The target was a membrane protein from the bacterial family Micromonosporaceae, and the chain used here may be only one domain of it. The surface in question was built mostly from neighboring strands, with a few loops at its edges. It mixed greasy side chains with charged ones, so a binder had to satisfy both.

Target sequence: MKRSLASIALMGATVMLMSACQKTATGPLETRYELTGDAQATVTPSITSVDDSGEPRTVTEEKANVPWSQLLVINQGETVLEATPSKGALACRIVVEKKEVAKVTGASGQKVTCKAGVGE

The binder was a nanobody, a single antibody domain that recognizes its target mainly through three loops, CDR1, CDR2 and CDR3, carried on a framework.

Starting binder sequence: QVQLQESGGGLVQPGGSLRLSCAASGSISSILAVGWYRQAPGKQREQVATISRGGSTLYADSVKGRFTISRDNAKNTVYLQMNSLKPEDTAVYYCNAQYYSRGSPPDFSWGQGTQVTVSS

Co-folded model of the target and the binder:
Amino acid sequence: MKRSLASIALMGATVMLMSACQKTATGPLETRYELTGDAQATVTPSITSVDDSGEPRTVTEEKANVPWSQLLVINQGETVLEATPSKGALACRIVVEKKEVAKVTGASGQKVTCKAGVGE
Amino acid sequence: QVQLQESGGGLVQPGGSLRLSCAASGSISSILAVGWYRQAPGKQREQVATISRGGSTLYADSVKGRFTISRDNAKNTVYLQMNSLKPEDTAVYYCNAQYYSRGSPPDFSWGQGTQVTVSS
């Protein structure tokens, strides 16, 4: 996806598109989200990422077991993983293209929030 | 639009093997990742394995070492090889594709599911 420029696959005709070289309008990036903590805990994970129009969108899973992980391919931009454990302490982690970009450990029972820029 | 058709489920004894197939059609160039999820009666749907367009894989801890996700790009098909099956692997298995769609969060397409039953 592209900043300002580029090209959302678009439309009606006059302009452009412009491309290209805009820089590094690379495609979406492989992003792994992880939650670890008490093995008997459950969580309600919420992932926010930027959609093709540049707006944040959030997907929430209603109840999942710990440990939990998800691999998504998301656009460049900010992403957020939040969750609250049913008991115990929870840690979150975000890995973009095999590089850890966020890690937070919360206090027992408390929500954790991991936030990172994807494609920085 | 992406359509998914699963096959390969069935009844097996503990310790047996099955291979599930997920054939994709439609706008397949827009697919960013394909995964397998499962849902046992009375439980939440859980991620089992995912493979991204770039080849990254993610497995649930409960299946690591026993299940392998792979893909055949020439056939637009993703496979889940399930070895050393246990009664707790009994579930309906769903194929899921994450794909690019304009103006929305990552879109997902789900198959209709295939039953895997592991019992004596």

Residues were numbered sequentially along each chain. On the target, the strands offered the nonpolar residues I47, V50, V59, L71, L72, V73 and I74, and among them the charged residues E30, R32, D51 and R57. The loops added P28, D52, E62, K63, A64, N65 and N75. The structures were modelled, and every effect on binding was a computed estimate rather than a laboratory result. Mutations were tried on the best design so far, called the parent. The model could not place the starting binder on the target with any certainty, so its contacts were unknown.

The first candidate carried S56L, in CDR2. After this mutation, the binder was predicted to hold on to the target more loosely than the parent did, so the parent stayed as it was. S56L exchanged a small polar side chain for a larger greasy one. Neither version had a reliable placement, so no contact could be blamed, though the loss hinted that extra greasy bulk was unwelcome here.

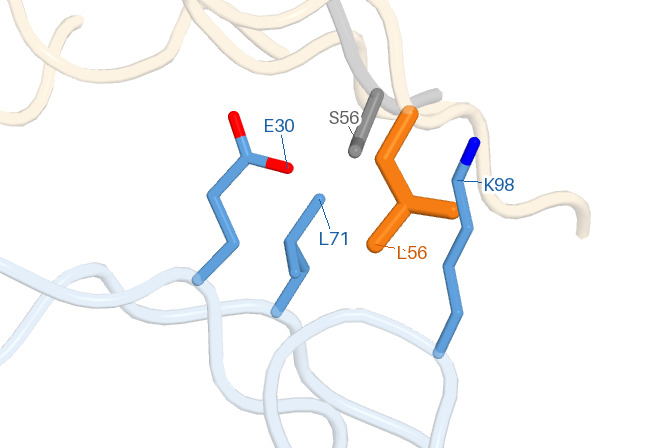
Close-up of S56L with target residues E30, L71 and K98, the old side chain in gray, the new one in orange and the target's residues in blue. The close-ups each come from a single predicted structure, whose polar contacts are dashed; the text counts only contacts that most of the models share.

The next candidate carried T50S, also in CDR2. T50S probably impaired binding, according to the prediction, and the parent was kept. The two side chains both carry a hydroxyl, but serine lacks threonine's methyl group. That small nonpolar group may have mattered, although the contacts at position 50 could not be read in either version.

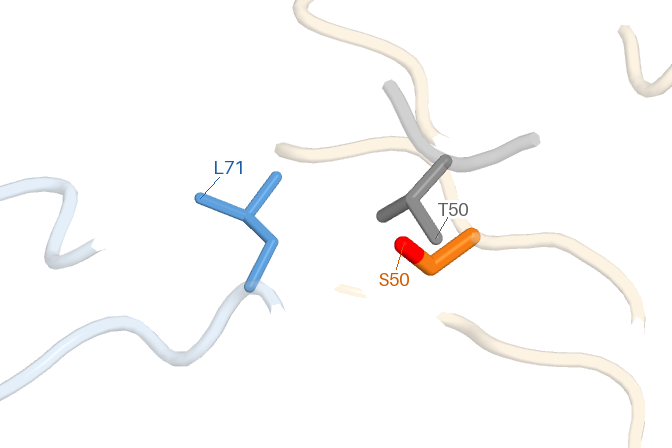
Close-up of T50S with target residue L71.

The third candidate carried R102A, in CDR3. Basically, R102A was predicted to push binding nowhere, and the parent was unchanged. The mutation removed a long, positively charged side chain and left a very small one. With no dependable view of the interface before or after, the most that could be inferred was that the arginine's charge was not essential.

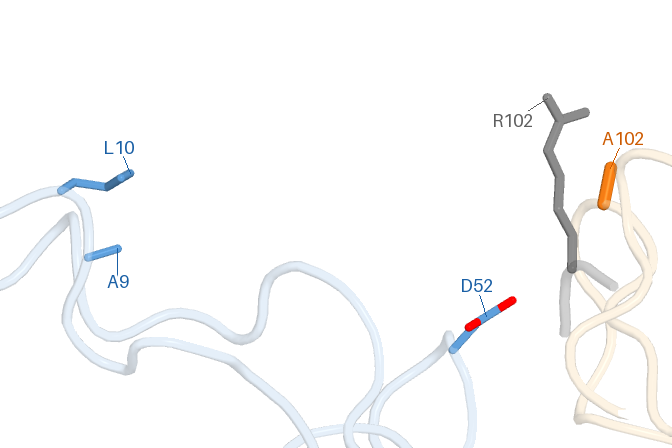
Close-up of R102A with target residues A9, L10 and D52.

The fourth candidate carried L58R, in CDR2. Regarding the target, the L58R variant was predicted to be a worse binder than the parent, which therefore stayed in place. A nonpolar side chain had given way to a long, charged one. The surroundings of position 58 were still unresolved in both versions, but the result suggested a spot that preferred a greasy residue.

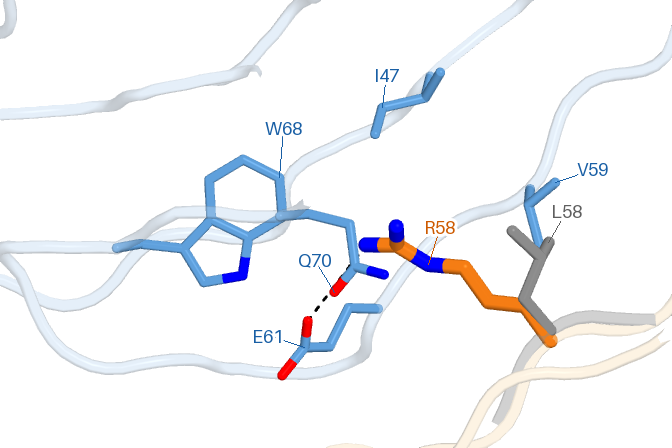
Close-up of L58R, the old binder laid onto the new pose, with target residues I47, V59, E61, W68 and Q70.

The fifth candidate carried two neighboring mutations in CDR1, L32F and A33T. The predicted result for binding was a loss relative to the parent, and neither mutation was carried forward. One put an aromatic ring in place of a leucine, and the other added a polar hydroxyl to a small nonpolar position. Because they were tested together, and no contacts were resolved for either, the loss could not be assigned to one of them.

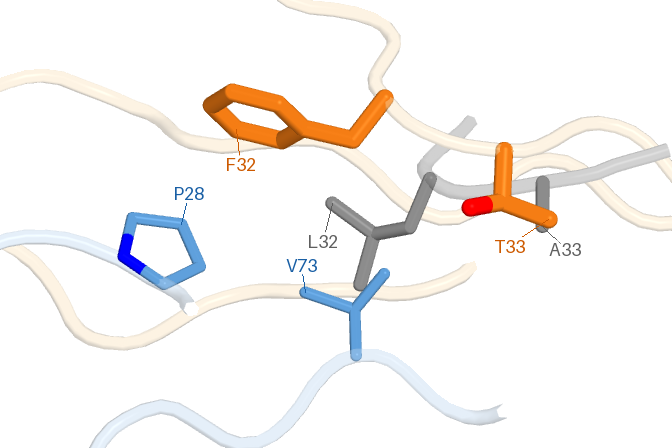
Close-up of L32F and A33T with target residues P28 and V73.

The sixth candidate carried S101G, in CDR3. After S101G, the binder was predicted to hold on to the target about as tightly as the parent did, and the parent remained. Glycine has no side chain beyond a hydrogen, so the serine's hydroxyl was lost. That loss seemed to cost little, though the model gave no trustworthy contacts at position 101 to confirm why.

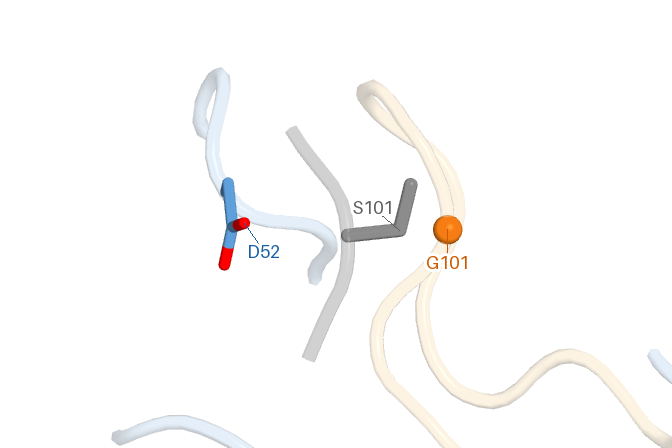
Close-up of S101G with target residue D52.

The seventh candidate carried S104F, in CDR3. S104F probably improved binding by a wide margin, according to the prediction, and this variant became the new parent. The serine's contacts had been unknown, but the phenylalanine had a clear place, resting against the target's I47, S49, R57, V59 and I74. The likely reason is that a large nonpolar ring covered greasy surface that a small polar serine could not.

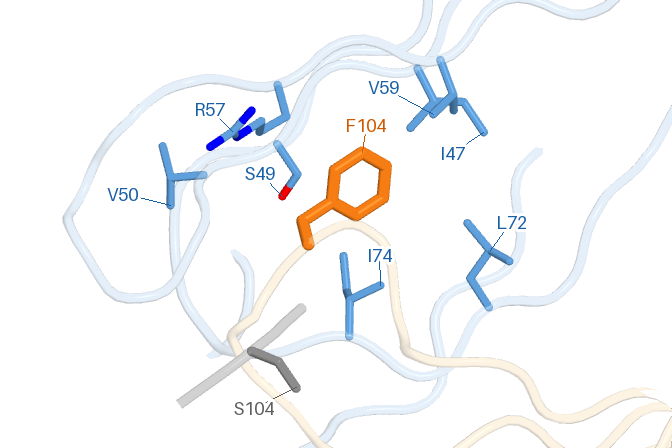
Close-up of S104F, the old binder laid onto the new pose, with target residues I47, S49, V50, R57, V59, L72 and I74.

The eighth candidate carried R102E, in CDR3. Basically, R102E was predicted to push binding sharply downward, and the parent with F104 was retained. In that parent, R102 met the target's D52 through a hydrogen bond between the two backbones. With glutamate, the placement was no longer reliable. An acidic side chain close to the acidic D52 would probably be repelled, which also fits the neutral R102A having made little difference.

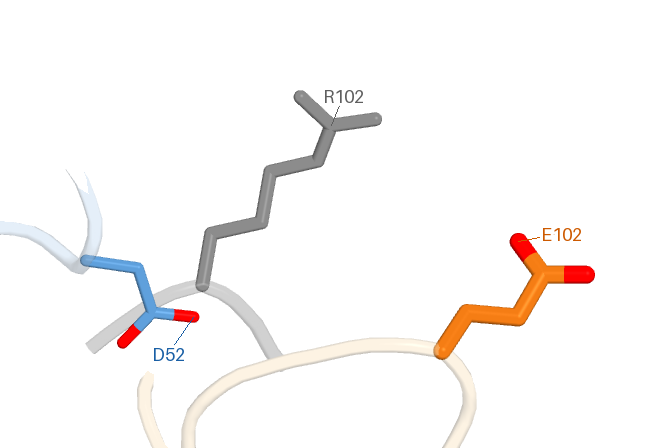
Close-up of R102E, the variant laid onto the earlier design's pose, with target residue D52.

The ninth candidate combined L58Y, in CDR2, with Y100Q, in CDR3. Regarding the target, this double variant was predicted to be a far worse binder than the parent, so both mutations were dropped. In the parent, L58 lay against the target's R32, S69, Q70 and L71, while Y100 touched P28 and N75 and hydrogen-bonded to N75. Neither new residue had a dependable placement. The pair made one spot more polar and removed an aromatic ring from the other, and their separate effects stayed unknown.

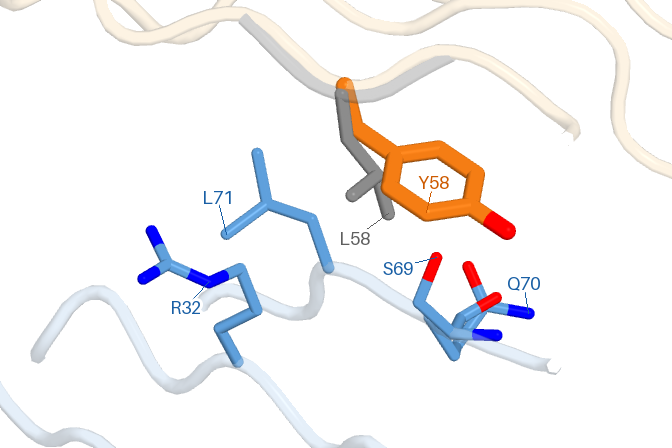
Close-up of L58Y, the variant laid onto the earlier design's pose, with target residues R32, S69, Q70 and L71.

The tenth candidate combined S30D, in CDR1, with S52T, in CDR2. The predicted result for binding was a gain over the parent, and both mutations were carried forward. Position 30 had no lasting contact with the target before or after. At position 52, the hydrogen bond to E30 was kept, and the threonine also reached L71 and V73, plausibly through its added methyl group. Elsewhere, the binder's Q44 gained contact with K63, while its D61 lost contact with P67. The contacts pointed toward S52T, but the two mutations were never separated.

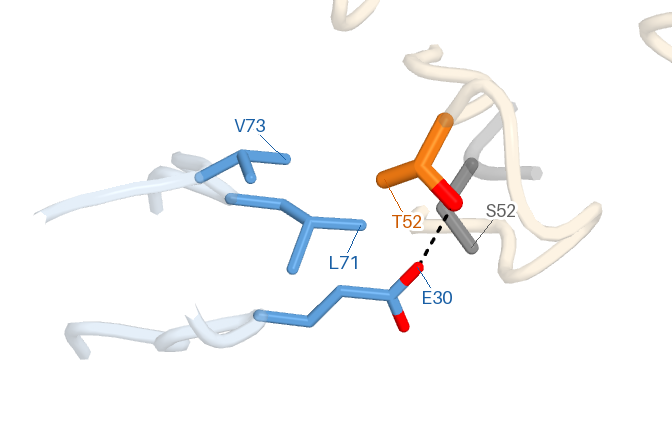
Close-up of S52T with target residues E30, L71 and V73.

The eleventh candidate carried P106F, in CDR3. After P106F, the binder was predicted to hold on to the target more tightly than the parent did, and it became the new parent. The proline had touched only L72. The phenylalanine kept that contact and added I47, S49, V59 and I74, so a larger nonpolar surface probably helped. The binder's R45, in the framework, also formed a salt bridge with E62, and F104 gained contact with D51.

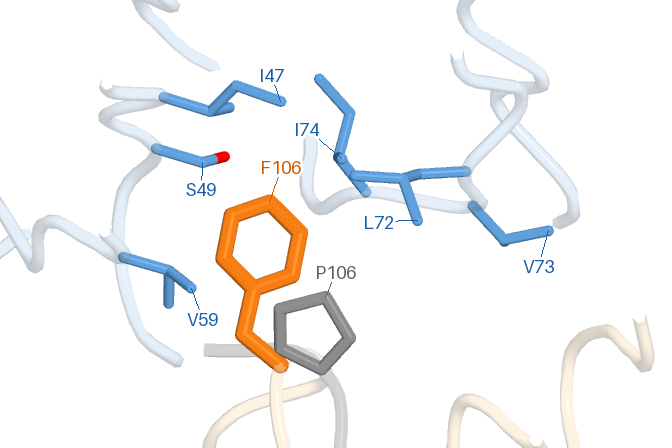
Close-up of P106F with target residues I47, S49, V59, L72, V73 and I74.

The twelfth candidate carried G54T, in CDR2. G54T probably impaired binding, according to the prediction, and the parent was kept. The glycine had made only marginal contact with the target's E30, whereas the threonine formed a hydrogen bond to it. The binder's P105 also gained contact with I74. These contacts did not explain the loss; they showed only that an added hydrogen bond did not guarantee a better candidate.

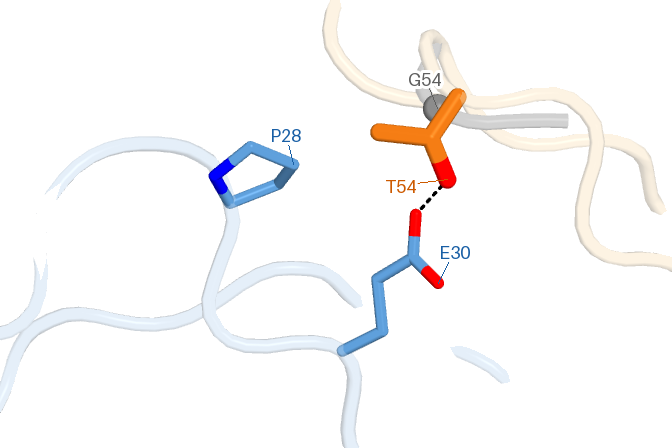
Close-up of G54T with target residues P28 and E30.

The thirteenth candidate carried L58F, in CDR2. Basically, L58F was predicted to push binding strongly downward, and L58 stayed. The phenylalanine kept the leucine's contacts with R32, S69 and L71 but lost Q70. The binder's Q47 gained a hydrogen bond to the backbone of L71, while R45 lost its salt bridge and its packing with E62. The larger ring probably suited this spot less well than leucine, even though it too was nonpolar.

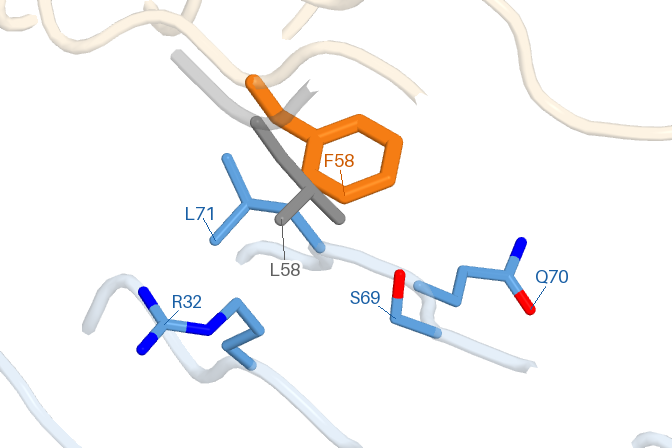
Close-up of L58F with target residues R32, S69, Q70 and L71.

The fourteenth candidate carried P105Y, in CDR3. Regarding the target, the P105Y variant was predicted to be a better binder than the parent, and it took the parent's place. The proline had touched N75 alone. The tyrosine kept N75 and added P28 and I74, and its larger aromatic side chain probably accounted for the wider contact.

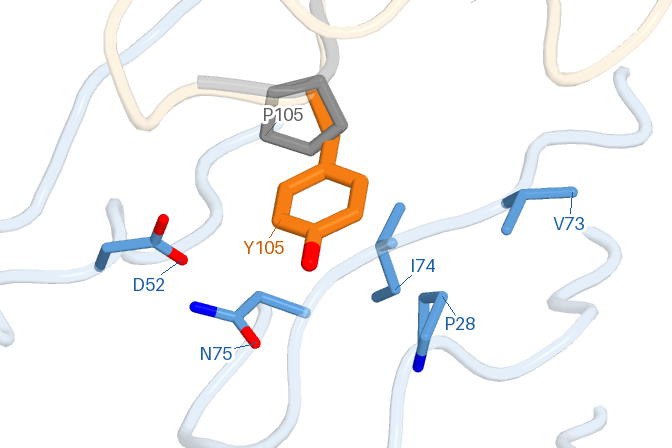
Close-up of P105Y with target residues P28, D52, V73, I74 and N75.

The fifteenth candidate carried G55E, in CDR2. The predicted result for binding was parity with the parent, which was left unchanged. Position 55 lay at the margin of the target's E30 with either residue. The neighboring G54 gained a hydrogen bond to E30 through its backbone. An acidic side chain had little to offer the equally acidic E30, which may be why nothing was gained.

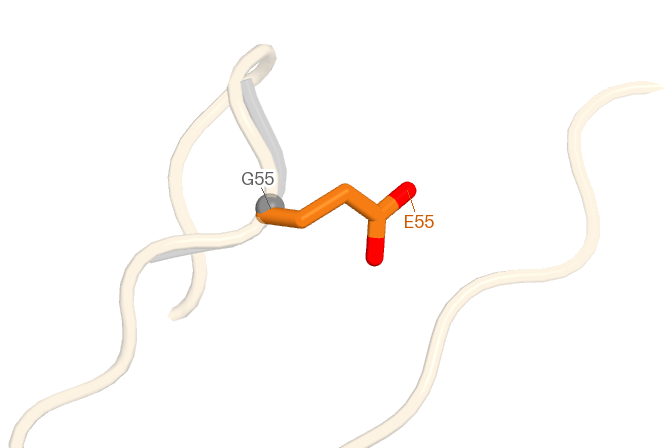
Close-up of G55E, with no target residue close enough to be drawn.

The sixteenth candidate carried F106V, in CDR3. After F106V, the binder was predicted to hold on to the target far more loosely than the parent did, and F106 was kept. The phenylalanine had covered I47, S49, V59, L72 and I74, while the valine made only slight contact with V73. The whole binder shifted in the model. Y100 gained contact with P28, but Q44 lost A64 and R45 lost E62. Valine is nonpolar but small, so size probably mattered here as well as greasiness.

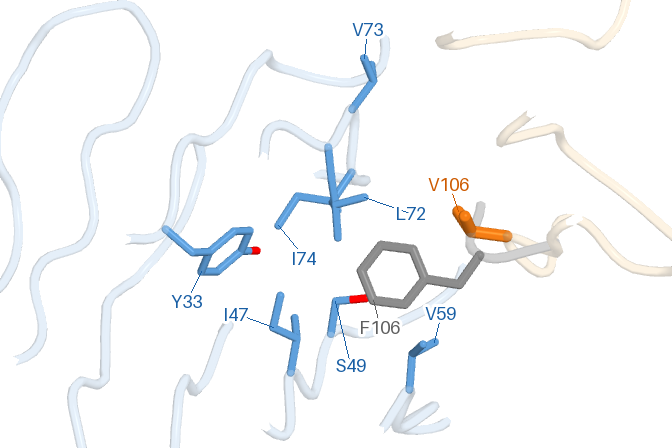
Close-up of F106V with target residues Y33, I47, S49, V59, L72, V73 and I74.

The best design was therefore the parent that already carried P105Y, together with S104F, S30D, S52T and P106F. It was predicted to bind far better than the starting binder, and the model placed it with confidence.

Best binder sequence: QVQLQESGGGLVQPGGSLRLSCAASGSISDILAVGWYRQAPGKQREQVATITRGGSTLYADSVKGRFTISRDNAKNTVYLQMNSLKPEDTAVYYCNAQYYSRGFYFDFSWGQGTQVTVSS

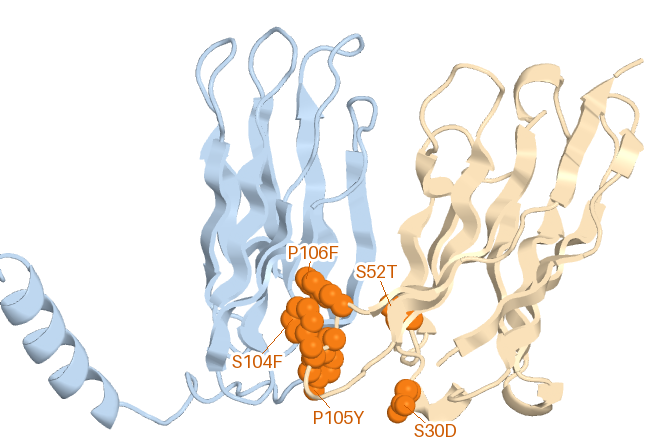
The whole final complex, with the target in pale blue, the binder in pale orange and the side chains that differ from the start as orange spheres.

What this target wanted, as far as the predictions showed, was a greasy, aromatic CDR3 tip set against its strands. They favored phenylalanine at 106, where proline and valine both did worse, and phenylalanine over serine at 104. Tyrosine was favored over proline at 105, beside P28, I74 and N75. Near D52, they favored avoiding an acidic side chain at 102, while alanine there was tolerated.

In CDR2, the predictions favored leucine at 58, against S69, Q70 and L71. Arginine and phenylalanine were both worse there, and tyrosine failed in a pair that left its own effect unclear. They also favored threonine over serine at 50, beside L71, and serine over leucine at 56, where it hydrogen-bonded to E30. Threonine at 52 looked useful for reaching E30, L71 and V73 together, but its benefit was never separated from that of S30D. Glycine was the safer choice at 54, and 55 gained nothing from glutamate. At the edge, keeping R45 able to pair with E62 seemed sensible, since that contact vanished in two of the much weaker candidates, though it was never tested directly.